Tuning a nanobody against a DUF4911 protein

A tryptophan stood out on the target, the DUF4911 domain-containing protein of Caldisericum exile, at a largely helical site that mixed aromatic and acidic side chains. The binder was a nanobody. All structures and binding effects described here were computed, and none was measured.

Target: MEDLNEVKKREVVRRIKMKKEWIWFVQAIFEDTHMAAITLGDSESLTFFYDKKNEDFINEYLSKIFAFLEKEDL

Starting nanobody: QVQLQESGGGLVQPGGSLRLSCAASGDIFDSYAMGWYRQAPGHQRELVAVKLSDDLDIYTESVKGRFTISRDNARKMVYLQMNSLKPEDTAVYYCNAMNKRSPPHPGRPNRYWGQGTQVTVSS

The two are predicted to dock like this:
Amino acid sequence: MEDLNEVKKREVVRRIKMKKEWIWFVQAIFEDTHMAAITLGDSESLTFFYDKKNEDFINEYLSKIFAFLEKEDL
Amino acid sequence: QVQLQESGGGLVQPGGSLRLSCAASGDIFDSYAMGWYRQAPGHQRELVAVKLSDDLDIYTESVKGRFTISRDNARKMVYLQMNSLKPEDTAVYYCNAMNKRSPPHPGRPNRYWGQGTQVTVSS
Repeated sequence: MEDLNEVKKREVVRRIKMKKEWIWFVQAIFEDTHMAAITLGDSESLTFFYDKKNEDFINEYLSKIFAFLEKEDL
Repeated sequence: QVQLQESGGGLVQPGGSLRLSCAASGDIFDSYAMGWYRQAPGHQRELVAVKLSDDLDIYTESVKGRFTISRDNARKMVYLQMNSLKPEDTAVYYCNAMNKRSPPHPGRPNRYWGQGTQVTVSS
């Protein structure tokens, strides 16, 4: 087990802007990945909390989900 | 509302294959993003695959290249083809439907789950 101080050193906090219509969908999909904790930033953003080691995974998923949402014109 | 029933689970040797099926009934199937999730004892339920569109799927990293999600809208069926199975794939697999057009509200869920089907990969 890593101690809490080492985990805190690797934690990333990102606020990511998106259309307000996308917020619930992005949140729903990411809830089940267990790769990040997510809170509502404001009506047009989500705040992601994750371990730095998961950043490539987070970026890949966000890219795919955003591409889907743009195509569906949601 | 949507009712989901999984089938096709079982015991298989490492390296083997299984095909899971999920039959959907109820509301308009086309409004749902369909997916497969799994839960092993002592672990949280995790995403395995979700089919977002005809040509856009998301897979968890550990199953990429081995598992394929597919969908037959006419029959209201979703499938998970599982190849090159490993002991770490042992879990209860759940079909999931998420309404793409309706956010969740208290008293109005927008996600539905099946009962699950056991997959055991053991030598």

Residues were numbered sequentially along each chain, without an antibody numbering scheme. Each candidate was made from, and compared with, the current lead, initially the starting nanobody.

1. The substitution was M to L at position 98, in CDR3, where methionine lay against target F25 and I29. Following this change, the complex was predicted to be about equally stable. Leucine met target W24, F25 and A28 instead, so either nonpolar side chain seemed to suit this patch. The lead kept methionine.

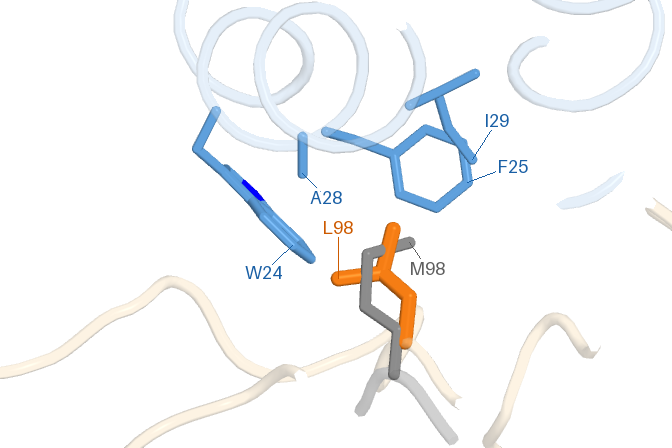
M to L at position 98 beside target W24, F25, A28 and I29, with the old side chain gray, the new one orange and target residues blue. Here and below, any dashes link polar atoms that lie close in one sampled model; the text counts only contacts that most of the models share.

2. This candidate combined D to E at position 55, I to P at position 58 and N to G at position 110. In CDR2, D55 had formed a salt bridge with target K71, and I58 had rested on target Y61, K64 and I65; N110, in CDR3, had grazed target W24. The binder was predicted to perform like the current lead, which stayed. Glutamate lost the bridge and proline lost I65, while binder A33 reached target F25 and F68, perhaps compensating.

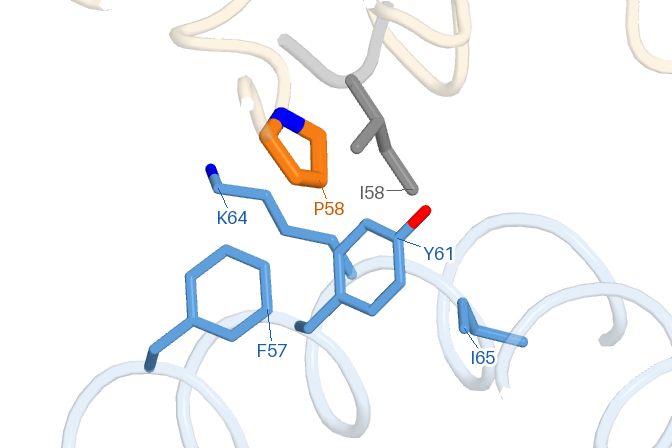
I to P at position 58, with target F57, Y61, K64 and I65.

3. Next came N to R at position 110, where asparagine only brushed target W24. By the model's reckoning, this variant was about as good a binder as the current lead. Arginine settled against the tryptophan, but binder P103 and P104 left it, probably an even trade. It was not kept.

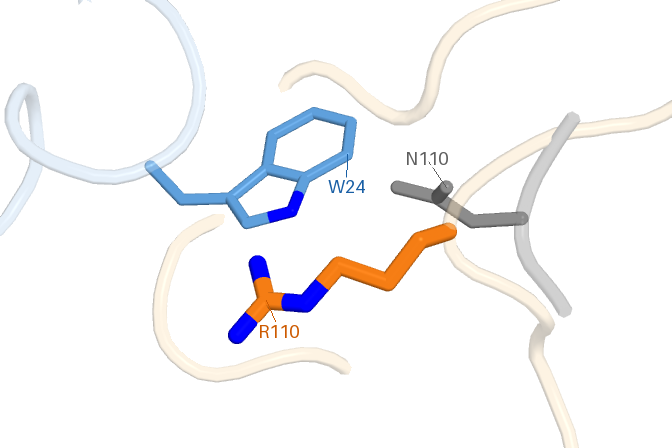
N to R at position 110, with target W24.

4. Three substitutions came together: L to I at position 52, N to W at position 99 and S to V at position 102. L52, in CDR2, had contacted target F25 and F68; the other two, in CDR3, had skimmed target W24. The set was a predicted non-event for binding and was dropped. Isoleucine retained both phenylalanines, and the new tryptophan hardly engaged. Valine met W24 and made a backbone hydrogen bond with target E21, with no evident net benefit.

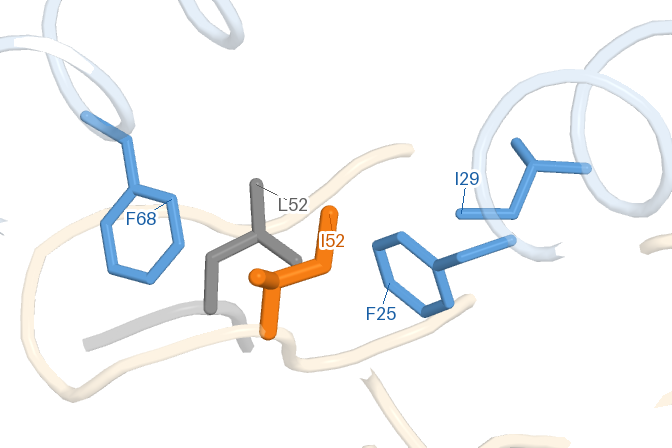
L to I at position 52, with target F25, I29 and F68.

5. The substitution was N to H at position 110, again at the fringe of target W24. The modelled complex was about as stable as before, and the lead stood. Histidine touched target A28 and hydrogen-bonded to E31, but binder Y37 and L47 lost their hydrogen bonds to target D32, which may have cancelled the gain.

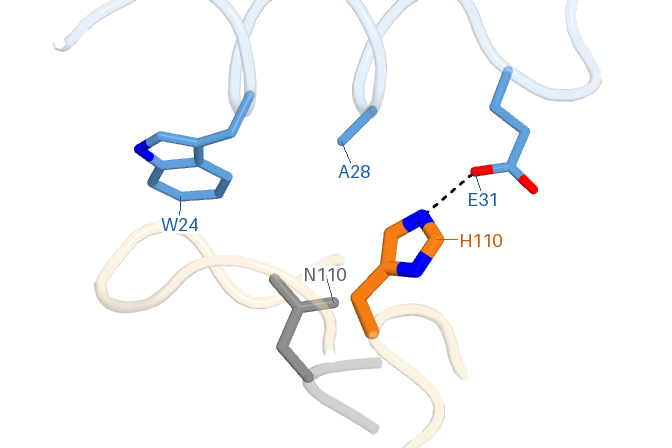
N to H at position 110, with target W24, A28 and E31.

6. This candidate carried L to S at position 52, N to L at position 99 and S to N at position 102, replacing the contact with target F25 and F68 and two glancing contacts with W24. Its predicted performance matched the current lead, which remained. Serine kept only F68, while asparagine hydrogen-bonded to target E21 through the backbone and binder D54 paired with target K71. These polar additions may have offset the lost nonpolar contact.

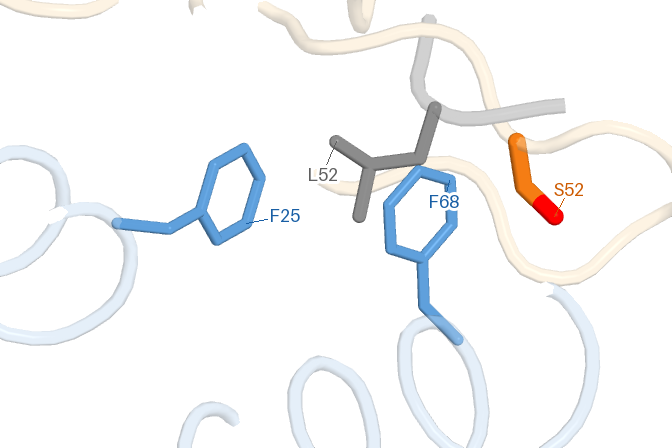
L to S at position 52, with target F25 and F68.

7. S to T at position 102 altered a residue that scarcely reached target W24. The model rated this variant about as good a binder as the current lead. Threonine stayed equally peripheral, its extra methyl apparently finding nothing to cover, and was not adopted.

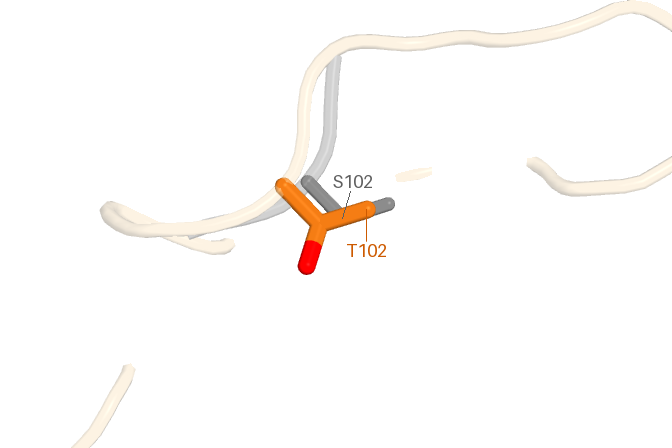
S to T at position 102, with no target residue near enough to draw.

8. The substitution was K to I at position 100, in CDR3, where lysine leaned on target F68. It was a predicted gain for binding and gave a new lead. Isoleucine contacted target F25, F68, E72 and L74, while binder A33, V50 and L52 picked up target F25, I29 and I65, respectively. A branched hydrocarbon probably suited this aromatic patch better than a flexible, charged chain.

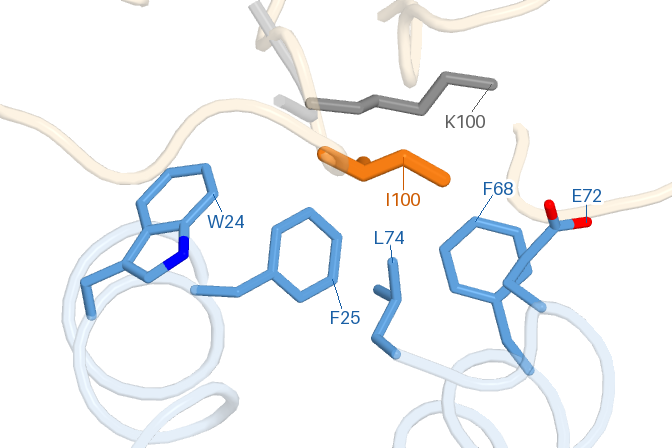
K to I at position 100, with target W24, F25, F68, E72 and L74.

9. Next was R to D at position 101. This CDR3 arginine formed a salt bridge with target E72, hydrogen-bonded to its backbone and lay against L74. Following the substitution, the complex was predicted to be less stable, so arginine stayed. Aspartate only grazed L74; being short and negative, it presumably could not replace either bond to the glutamate.

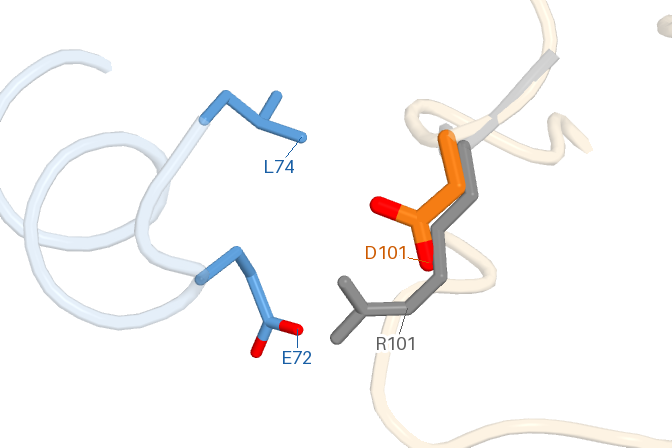
R to D at position 101, with target E72 and L74.

10. P to V at position 103 replaced a CDR3 proline resting on target W24. The binder was predicted to outperform the current lead and took its place. Valine itself hardly touched W24, but binder R111 gained contact with target A28 and a salt bridge with E31. Removing the rigid proline may have let the loop settle differently.

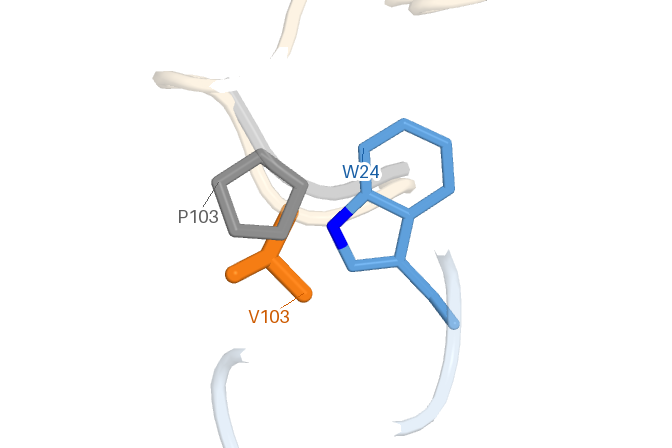
P to V at position 103, with target W24.

11. The substitution was S to P at position 102, still marginal to target W24. By the model's reckoning, this was a far weaker binder than the current lead, and it was discarded. Proline reached W24, but binder P104 lost it, and framework R45 lost its salt bridge to target D32. Since valine, asparagine and threonine had been tolerated here in the starting design, proline's backbone constraint was a plausible cause.

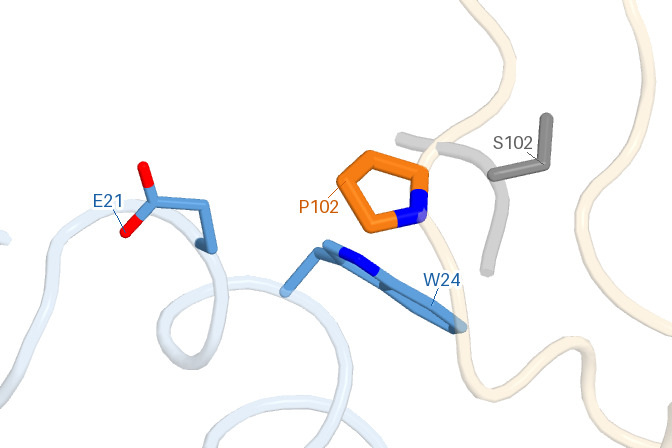
S to P at position 102, with target E21 and W24.

12. P to N at position 109 changed a CDR3 residue with no lasting hold on the target. The prediction was a non-event for binding, leaving the lead unchanged. Asparagine made no consistent contact either, which probably explained the indifference.

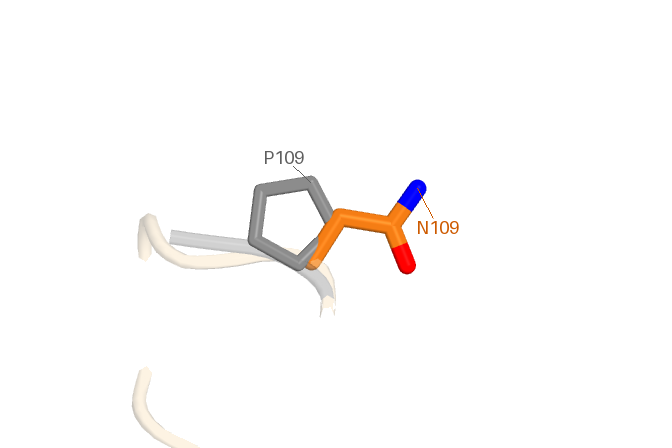
P to N at position 109, with no target residue near enough to draw.

13. The substitution was I to V at position 58, where isoleucine spanned target Y61, K64 and I65. The modelled complex was far less stable, and isoleucine stayed. Valine retained only Y61, binder L47 lost target I29 and T33, and binder R45 lost its bridge to target D32. Shorter reach may have unsettled the neighboring framework, although size alone was an incomplete explanation, since proline had been tolerated among the substitutions of candidate 2.

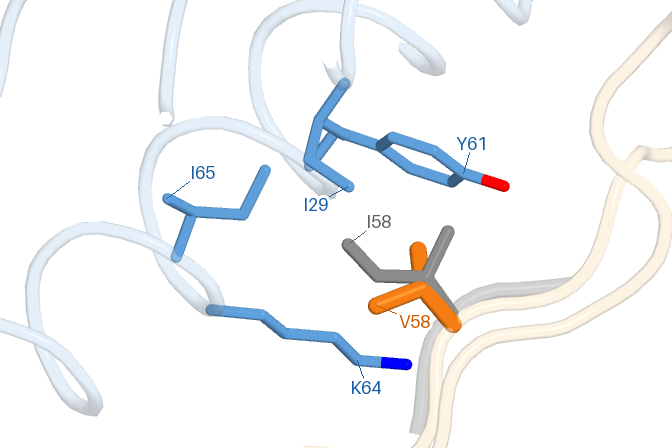
I to V at position 58, with target I29, Y61, K64 and I65.

14. L to I at position 56 reshaped a CDR2 side chain lying against target K64 and F68. This binder was predicted to outperform the current lead and was carried forward. Isoleucine kept both contacts and added target A67, suggesting that branching nearer the backbone fitted this helix surface better.

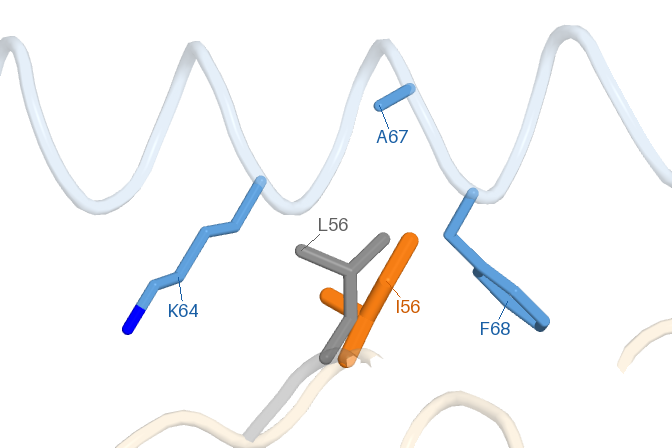
L to I at position 56, with target K64, A67 and F68.

15. Next came S to V at position 53, a CDR2 serine just within reach of target F68 and K71. The model judged the variant a much weaker binder than the current lead, which stood. Valine pressed against F68, while binder R45 lost its salt bridges to target E31 and D32. The added bulk may have shifted the whole nanobody, though the local contact did not explain the loss.

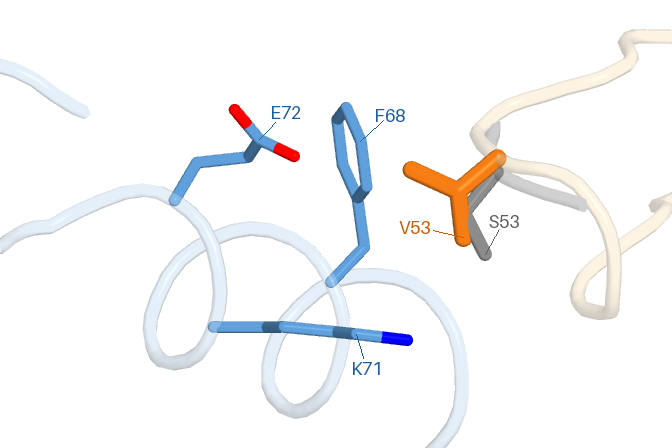
S to V at position 53, with target F68, K71 and E72.

16. The substitution was R to K at position 111, in CDR3, where arginine touched target A28 and paired with E31. It was a large predicted loss for binding and was dropped. Lysine kept both interactions and even bridged to target D32, so its own contacts did not account for the result. Elsewhere, binder A33 lost target F25 and binder R45 lost E31, hinting at an altered pose.

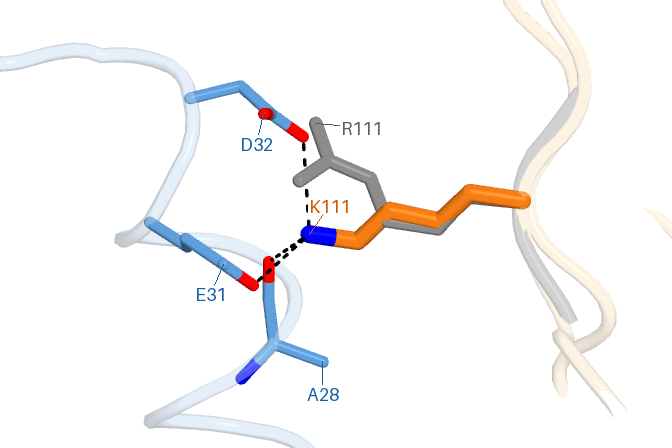
R to K at position 111, with target A28, E31 and D32 and the old binder laid onto the new pose.

17. M to R at position 98 replaced a methionine now nestled against target W24, F25 and I29. The resulting complex was predicted to be far less stable, so methionine remained. Arginine kept the aromatic contacts and bridged to target D32, but lost I29. As leucine had been tolerated, the likely cost was placing a charge in a nonpolar patch.

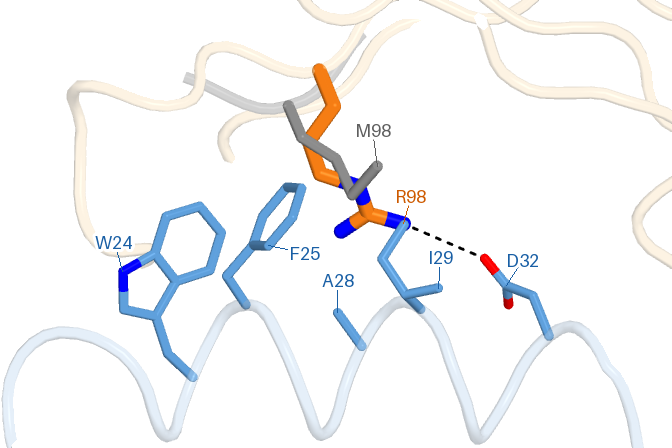
M to R at position 98, with target W24, F25, A28, I29 and D32.

18. This candidate combined A to V at position 33, I to L at position 58 and P to N at position 109. A33, in CDR1, had touched target F25; I58 had covered target Y61, K64 and I65; P109 had lacked a persistent partner. The binder was predicted to outperform the current lead and replaced it. Valine added target F68, leucine added I29, and asparagine remained unengaged. Position 109 had been neutral alone, so fuller nonpolar contact was the likelier cause, though positions 33 and 58 could not be credited separately.

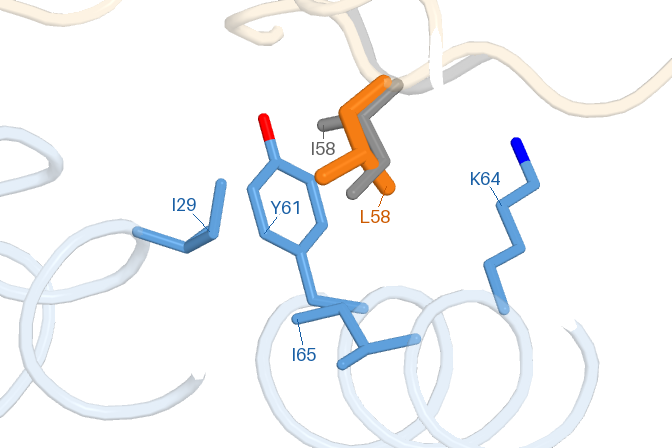
I to L at position 58, with target I29, Y61, K64 and I65.

Candidate 18 was the best design overall, with a confidently modelled interface and far better predicted binding than the start. It carried V33, I56, L58, I100, V103 and N109.

Final nanobody: QVQLQESGGGLVQPGGSLRLSCAASGDIFDSYVMGWYRQAPGHQRELVAVKLSDDIDLYTESVKGRFTISRDNARKMVYLQMNSLKPEDTAVYYCNAMNIRSVPHPGRNNRYWGQGTQVTVSS

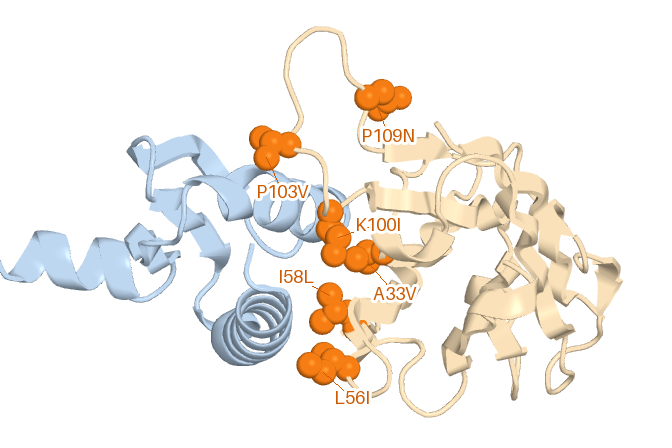
The whole final complex, with the target pale blue, the binder pale orange and side chains that differ from the start as orange spheres.

For this target, the predictions favored nonpolar side chains over F25, I29, I65 and F68, supplied by binder V33, V50, L52, L58, M98 and I100, with isoleucine at position 56 beside target K64. Around that core they favored arginines facing acids: binder R101 at target E72, R111 at E31 and D32, and framework R45 at D32. Target W24 was covered by binder M98, P104 and N110, and further contact with it brought no evident benefit. Binder positions 109 and 110 appeared permissive, and valine was preferred to proline at 103. The predictions argued against arginine at binder position 98, aspartate at 101, proline at 102, valine at 53 or 58, and lysine at 111.